Biochemist: The target is a restriction endonuclease from Flavobacterium: MKSNIQAHLPKQIIVETSSENLYIVDYKKINGGDVEVLEDEPDVNYVHLKNAEGVCVCFTGFKDNALEIEAGFYSQQCECVVFPESCIETDWVLFIECKYSKDLKTASDVKNGYPKKMIDQVVESVKYFRGREIIGSNKRVNGILAIPTLMEEFSAFMFSPDLFLEILLQHKVKIRATNSAIIKSEKRITI

The starting design is a 63-residue minibinder: MLQEIVDKFYEKFDKKFEKLEKALSKLGDDGKKEKKKALKEFRREVKKDYKEAQKEMEEEKNQ

In silico complex, binder last:
């Protein structure tokens, strides 16, 4: 996976880390910076990847217009992708979209009552990666939709089974609305 | 805690989905009816677990 990203997306910077705690911050939405992975807890809201076993992982954050389809035309994109450093076909992959919204209603599509735009950003990123053969065409992946500014309200949110299963079965993406994940091994991540 | 209820739902889901995938992989091309039946049952079980989790969360909020 790492070499395929370097070949197809040569502007992407890949960060390797085995820290027991990973804090992902979308600084674009805070101060105009980049999406970053930090090893020490920041003083801003974050997505938390718990990595107690110290699995060596790769992180790559997307700048604006990172997923070029053709000159001047871009795919919708999530904020970053995380995967094991050795990443083989049987290893997990995690796509992360985040928004720094003050409530769930602001993050949701008014017509649908759920964050459809965030889902689309994850699914389209996954399709782009499959279309470029960065990941296998049938590889099931994980997608988290994070709102790091929300804690209690967001922790109780669940997608309807029909939507969740549609995305999983049709697009091979397991989605969850959460601000954290647990890395257990190169083969297992709990979202 | 609401988070624990949600986590439990997804843990149940993951176990059931893994079992479903293993069952589907053992069925050949001639097992199309059996695959559809297994998928329908799986969807029904997931919907049931979802409703139970929502009920548990509602009860927790009213304490």
């Amino acid at each position: 996976m790492k070499s395929n990203i370097q070949a197809h997306l040569p502007k992407q910077i890949i960060v390797e880390t085995s820290s027991e705690n990973l804090y992902i911050v979308d600084y674009k939405k805070i101060n105009g910076g980049d999406v970053e992975v930090l090893e020490d807890e920041p003083d801003v809201n974050y997505v938390h990847l718990k990595n107690a076993e110290g699995v060596c992982v790769c992180f790559t954050g997307f700048k604006d217009n990172a997923l070029e389809i053709e000159a001047g035309f871009y795919s919708q994109q999530c904020e970053c992708v995380v995967f094991p450093e050795s990443c083989i076909e049987t290893d997990w992959v995690l796509f992360i979209e985040c928004k720094y919204s003050k409530d769930l209603k602001t993050a949701s599509d008014v017509k649908n009552g759920y964050p459809k735009k965030m889902i689309d950003q994850v699914v389209e990123s996954v399709k782009y990666f499959r279309g470029r053969e960065i990941i296998g065409s049938n590889k099931r992946v994980n997608g988290i939709l994070a709102i790091p500014t929300l804690m209690e309200e967001f922790s109780a949110f669940m997608f309807s089974p029909d939507l969740f299963l549609e995305i999983l079965l049709q697009h091979k993406v397991k989605i969850r609305a959460t601000n954290s994940a647990i890395i257990k091994s190169e083969k297992r991540i709990t979202i | 805690m609401l988070q624990e209820i949600v986590d439990k739902f997804y843990e149940k889901f993951d176990k059931k989905f893994e079992k479903l995938e293993k069952a589907l992989s053992k069925l050949g091309d001639d097992g199309k009816k059996e695959k559809k039946k297994a998928l329908k049952e799986f969807r029904r079980e997931v919907k049931k677990d979802y409703k139970e989790a929502q009920k548990e969360m509602e009860e927790e909020k009213n304490q």

Where do they meet?

Structural biologist: The binder's two helices cover a largely hydrophobic target patch, running from Ser155 through the Met158 loop to a helix bearing Phe164, Leu165, Leu168 and Leu169. Arg140, Asp162, Lys174 and Arg176 supply charges. Residues numbered above 63 are always the target's. All structures and binding changes here are computed, not measured. Each variant is compared with the template, the best design so far.

Biochemist: What does Phe13→Leu + Glu21→Pro + Arg43→Tyr do?

Structural biologist: It is predicted to impair binding severely, and no reliable complex emerges. In the template, Phe13 lies against Phe164, Leu165 and Leu168, Glu21 pairs with Arg140, and Arg43 touches Leu165. A smaller side chain, a lost charge and a helix-breaking proline could each contribute.

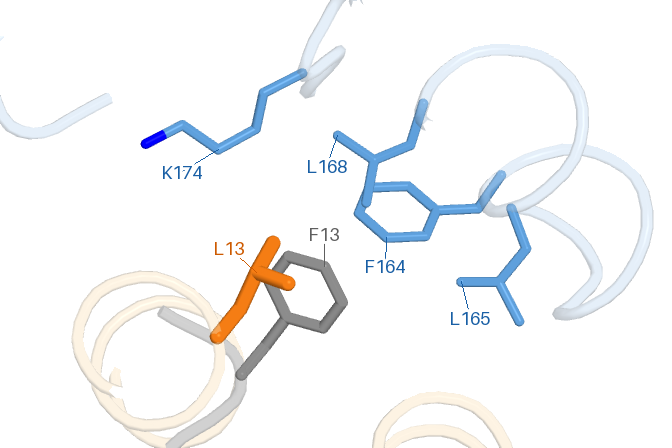
Phe13→Leu near Phe164, Leu165 and Leu168, with the old side chain gray, the new one orange and target residues blue. These views use one predicted model apiece and draw its polar contacts as dashes; the description keeps to bonds found in a majority of the models.

Biochemist: And Ser25→Ala + Arg43→Lys + Lys51→Tyr?

Structural biologist: The modelled interaction gets stronger, making this the template. In helix 2, Lys43 keeps the Leu165 contact and adds Leu169, while Tyr51 grazes Pro161. Phe13 loses Leu165. Ala25 stays clear of the target but may stabilize helix 1. The credit can't be divided.

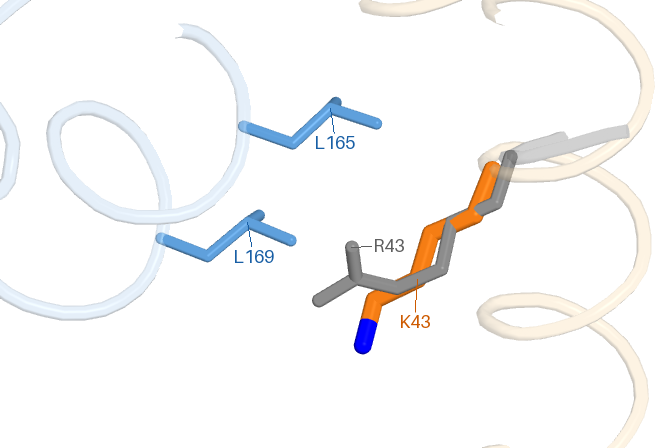
Arg43→Lys beside Leu165 and Leu169.

Biochemist: How about Phe17→Tyr + Lys19→Arg + Leu39→Ile?

Structural biologist: Predicted binding is essentially unchanged, so the template stays. Tyr17 holds Leu168 but loses Arg140, Ile39 only brushes Leu169, and position 19 has no lasting contact either way. These positions seem to accept similar side chains.

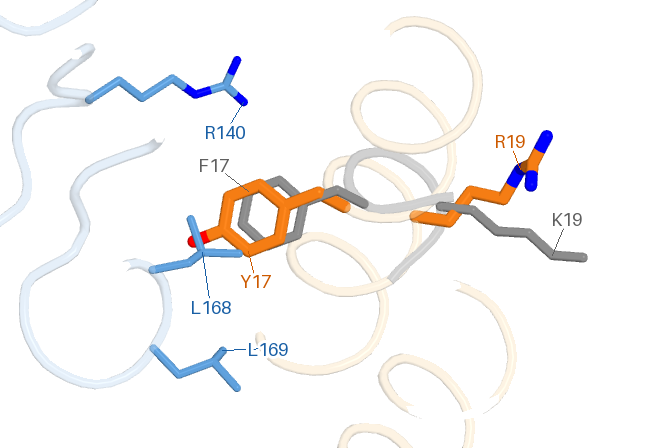
Phe17→Tyr and Lys19→Arg, shown with Arg140, Leu168 and Leu169.

Biochemist: What of Gln3→Lys + Lys19→Arg + Lys61→Arg?

Structural biologist: That is expected to enhance affinity, and all three carry forward. Lys3, early in helix 1, still touches Ser155 but sits near the like-charged Arg176. Neither new arginine engages the target. Binder Tyr10 gains a hydrogen bond to the Ile175 backbone, but the contacts don't clearly explain the improvement.

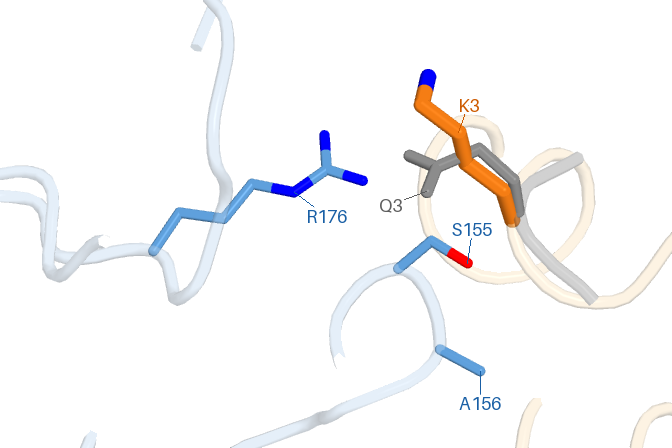
Gln3→Lys near Ser155, Ala156 and Arg176.

Biochemist: Phe42→Val by itself?

Structural biologist: It is inferior by the score. The template's ring reaches from helix 2 to Leu165 and Leu168, whereas valine reaches neither. Binder Phe13 and Phe17 pick up leucine contacts, apparently without making up for it. This position probably needs bulk.

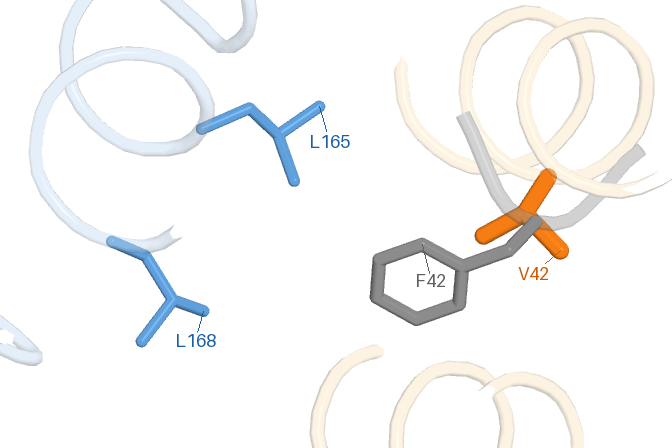
Phe42→Val facing Leu165 and Leu168.

Biochemist: And Leu39→Ile alone?

Structural biologist: Expected affinity holds about level, and the template keeps leucine. Isoleucine makes only glancing contact with Leu169, so a snug fit there seems unnecessary.

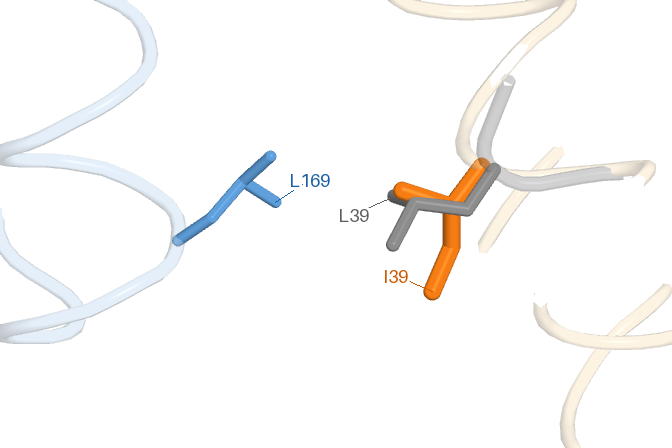
Leu39→Ile beside Leu169.

Biochemist: What happens with Val6→Asp + Asp7→Trp + Tyr10→Trp?

Structural biologist: The modelled interaction gets much weaker. Asp6 takes over the Arg176 salt bridge from position 7, but gives up valine's packing against Ala156 and Met158. Trp7 finds no partner. Trp10 still meets Phe164 and Arg176, without the bond to Ile175. Binder residues 2 and 3 also let go, suggesting this end of helix 1 loosens.

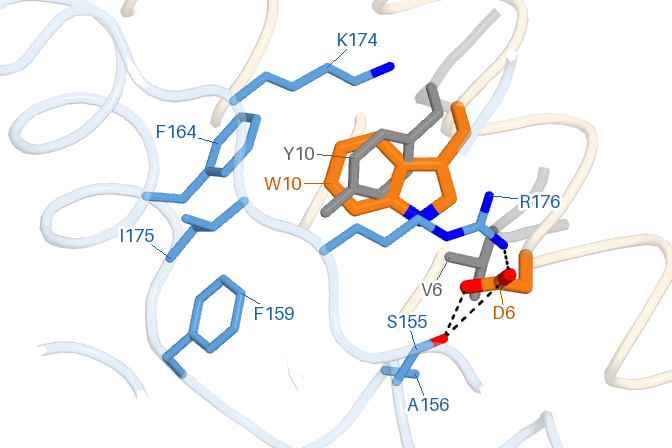
Tyr10→Trp and Val6→Asp among Ala156, Phe164, Ile175 and Arg176.

Biochemist: Leu39→Met + Phe42→Leu + Ala53→Leu?

Structural biologist: This variant is predicted to impair binding. Met39 preserves the Leu169 contact and Leu53 the Met158 contact, although binder Val6 loses Met158. Leu42, like valine before it, reaches neither target leucine. That makes it the likeliest cause, though it isn't isolated.

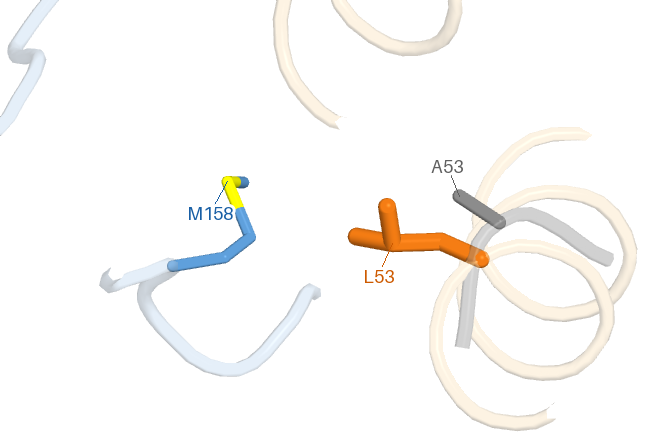
Ala53→Leu against Met158.

Biochemist: What about Leu39→Pro?

Structural biologist: It is expected to reduce affinity. The Leu169 contact disappears, and proline, lacking a backbone NH, may distort helix 2. Since isoleucine was tolerated with little contact, the backbone could be the larger problem.

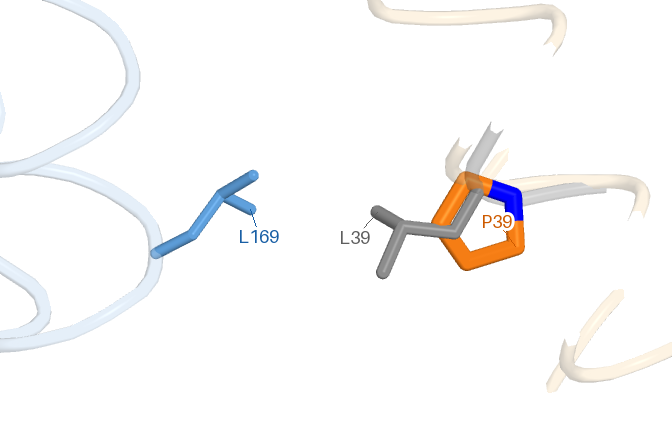
Leu39→Pro near Leu169.

Biochemist: And Val6→Trp + Asp7→Trp + Phe13→Trp?

Structural biologist: By the score, it is far inferior. Trp6 keeps Ala156 but loses Met158, and Trp7 trades the Arg176 salt bridge for Ile182 and Thr190. Trp13 stays on Phe164 and Leu168, exchanging Lys174 for Leu165. The binder shifts, perhaps because three large rings on one helix face can't fit the original arrangement.

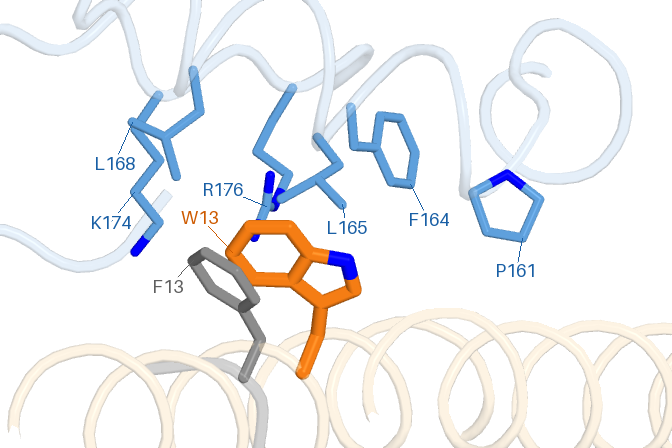
Phe13→Trp among Phe164, Leu165, Leu168 and Lys174.

Biochemist: How does Phe42→Tyr + Lys43→Ile + Tyr50→Val fare?

Structural biologist: Predicted binding is greatly impaired. Tyr50 spans the target from Met158 to Pro161, but valine touches only Pro161. Tyr42 loses Leu168, and Ile43 loses Leu165 and hardly reaches Leu169. The binder changes position, plausibly because helix 2 has lost so much support.

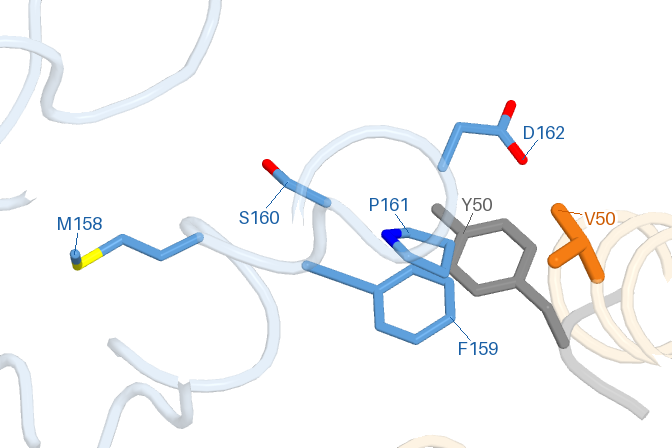
Tyr50→Val beside the stretch from Met158 to Asp162.

Biochemist: Tyr10→Asp + Phe13→Glu + Tyr50→Thr?

Structural biologist: Expected affinity falls sharply, with no dependable placement of the binder. Two rings that covered Phe164 become acids, which are costly to bury, and the ring along the Met158 loop goes too. Nearby Lys174 and Arg176 apparently can't compensate.

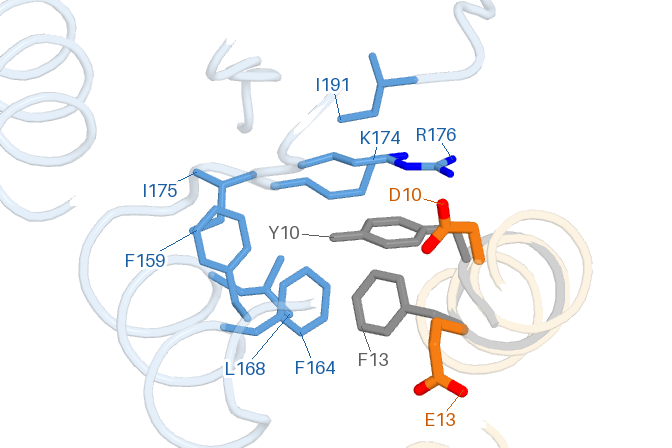
Tyr10→Asp and Phe13→Glu, laid onto the template's pose near Phe164, Leu168, Lys174 and Arg176.

Biochemist: What does Leu2→Ile + Glu21→Gln + Lys43→Leu give?

Structural biologist: A weaker modelled interaction. Ile2 still touches Ala156, but neutral Gln21 can't form the salt bridge with Arg140, and Leu43 keeps Leu165 while losing Leu169. Either loss could matter.

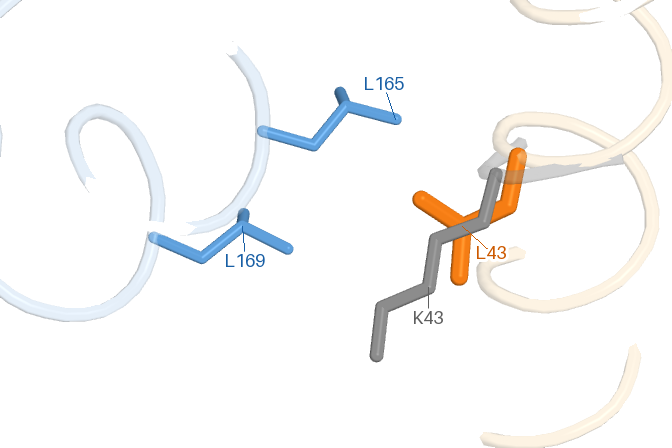
Lys43→Leu with Leu165 and Leu169.

Biochemist: And Ala53→Ile?

Structural biologist: It is about even by the score and isn't kept. Isoleucine rests on Met158 as alanine does, so there seems to be room but no reward. The Tyr10 bond to Ile175 disappears too, suggesting it isn't decisive.

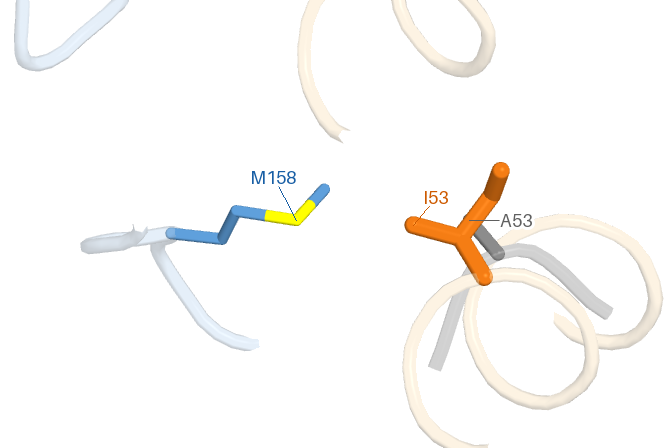
Ala53→Ile next to Met158.

Biochemist: Phe13→Asp + Tyr50→Phe + Gln54→Pro?

Structural biologist: That is expected to reduce affinity drastically, and the binder has no trustworthy pose. Asp13 brings charge to the ring's place by Phe164 and Leu168, while Pro54 may kink helix 2 where glutamine skimmed Met158. With those present, the mild change to Phe50 can't be judged.

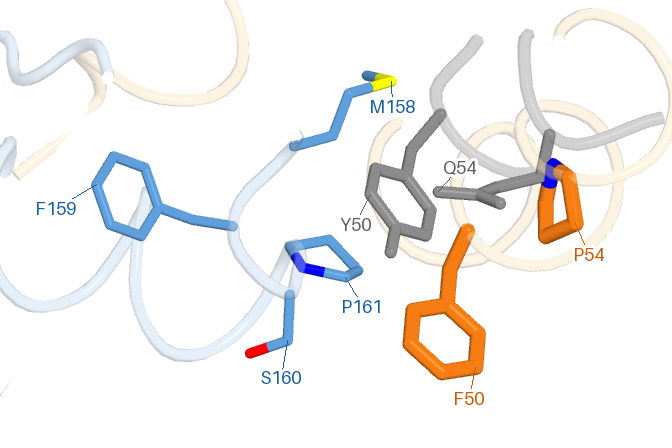
Tyr50→Phe and Gln54→Pro, laid onto the template's pose beside Met158 through Pro161.

Biochemist: What about Phe17→Leu + Tyr50→Trp + Met57→Ile?

Structural biologist: The modelled interaction is about as strong, so the template stands. Leu17 retains Arg140 and Leu168. Trp50 covers Met158, Ser160 and Pro161 and hydrogen-bonds to the Phe159 backbone, while Ile57 only skims Ala156 and Met158. Another large aromatic seems acceptable at 50, though gains and losses might cancel.

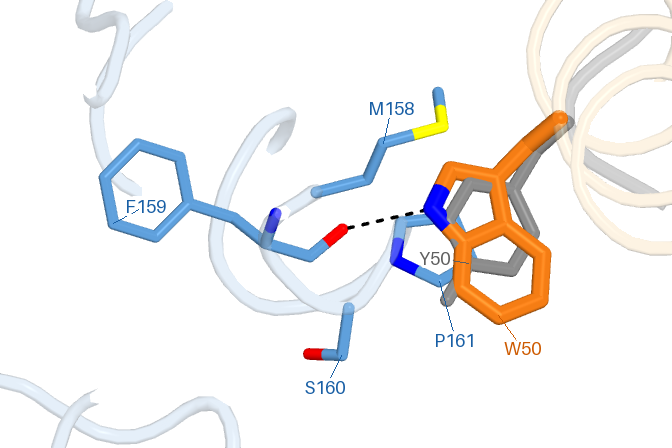
Tyr50→Trp along Met158, Phe159, Ser160 and Pro161.

Biochemist: And Met57→Arg?

Structural biologist: The substitution is predicted to impair binding. Arginine, late in helix 2, keeps methionine's contact with Met158 and even adds a hydrogen bond to the Ala156 backbone. The contacts don't explain the loss, although placing a charge against a nonpolar surface may be costly.

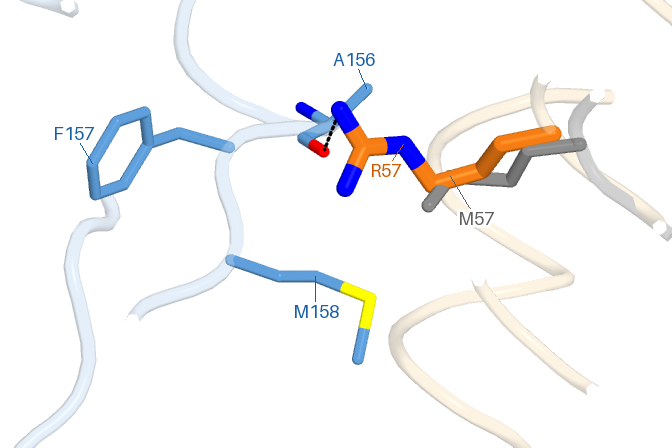
Met57→Arg near Ala156, Phe157 and Met158.

Biochemist: What does Phe9→Trp do?

Structural biologist: It is predicted to improve binding, and becomes the template. On helix 1, phenylalanine touches only Met158, while the larger indole also reaches Phe164. Bridging the two probably outweighs what slips elsewhere: binder Phe42 loses Leu168, and Lys47 loses Leu165.

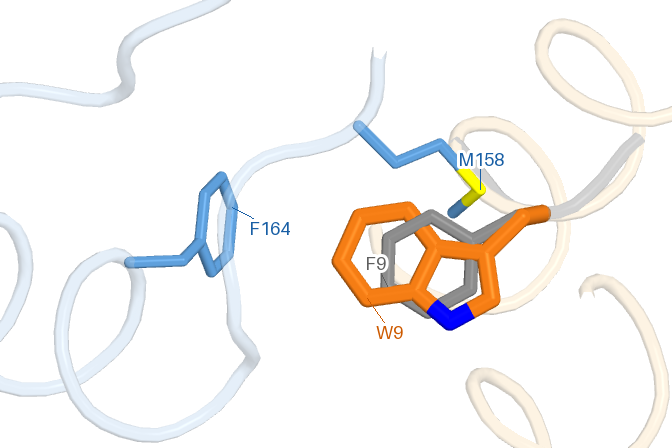
Phe9→Trp with Met158 and Phe164.

Biochemist: Which design is best overall?

Structural biologist: That last variant, which is far superior to the start by the score and has a confidently predicted interface. It carries Gln3→Lys + Phe9→Trp + Lys19→Arg + Ser25→Ala + Arg43→Lys + Lys51→Tyr + Lys61→Arg.

Its sequence is: MLKEIVDKWYEKFDKKFERLEKALAKLGDDGKKEKKKALKEFKREVKKDYYEAQKEMEEERNQ

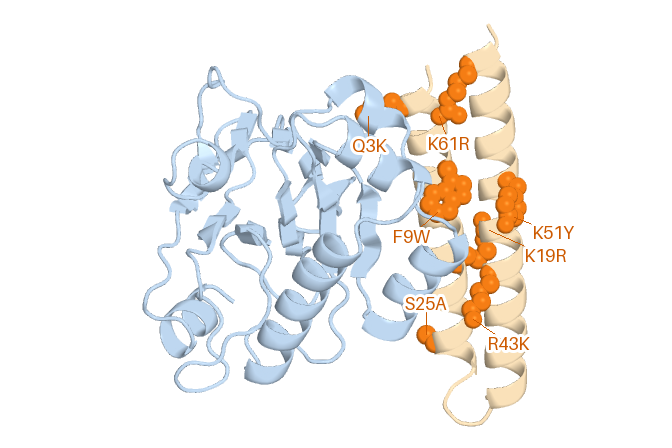
The final complex, with the target pale blue, the binder pale orange and side chains that differ from the start as orange spheres.

Biochemist: So what does this target want from a binder?

Structural biologist: The predictions favor an aromatic core: Trp9 bridging Met158 and Phe164, Tyr10 and Phe13 over Phe164, Phe42 against Leu165, and tyrosine or tryptophan at 50 along the loop. Trp9 and Phe42 have direct support from single substitutions, while the rest are inferred from combinations.

Around that core they favor mostly nonpolar side chains at 6, 17, 39, 46, 53 and 57, with some latitude at 17, 39 and 53, and lysine at 43. The best design also keeps Asp7, Asp14, Glu21 and Lys47 paired with Arg176, Lys174, Arg140 and Asp162, respectively. The predictions disfavor prolines within the helices, charges on the hydrophobic patch, smaller side chains at 42 or 50, and several tryptophans crowded into helix 1 at once.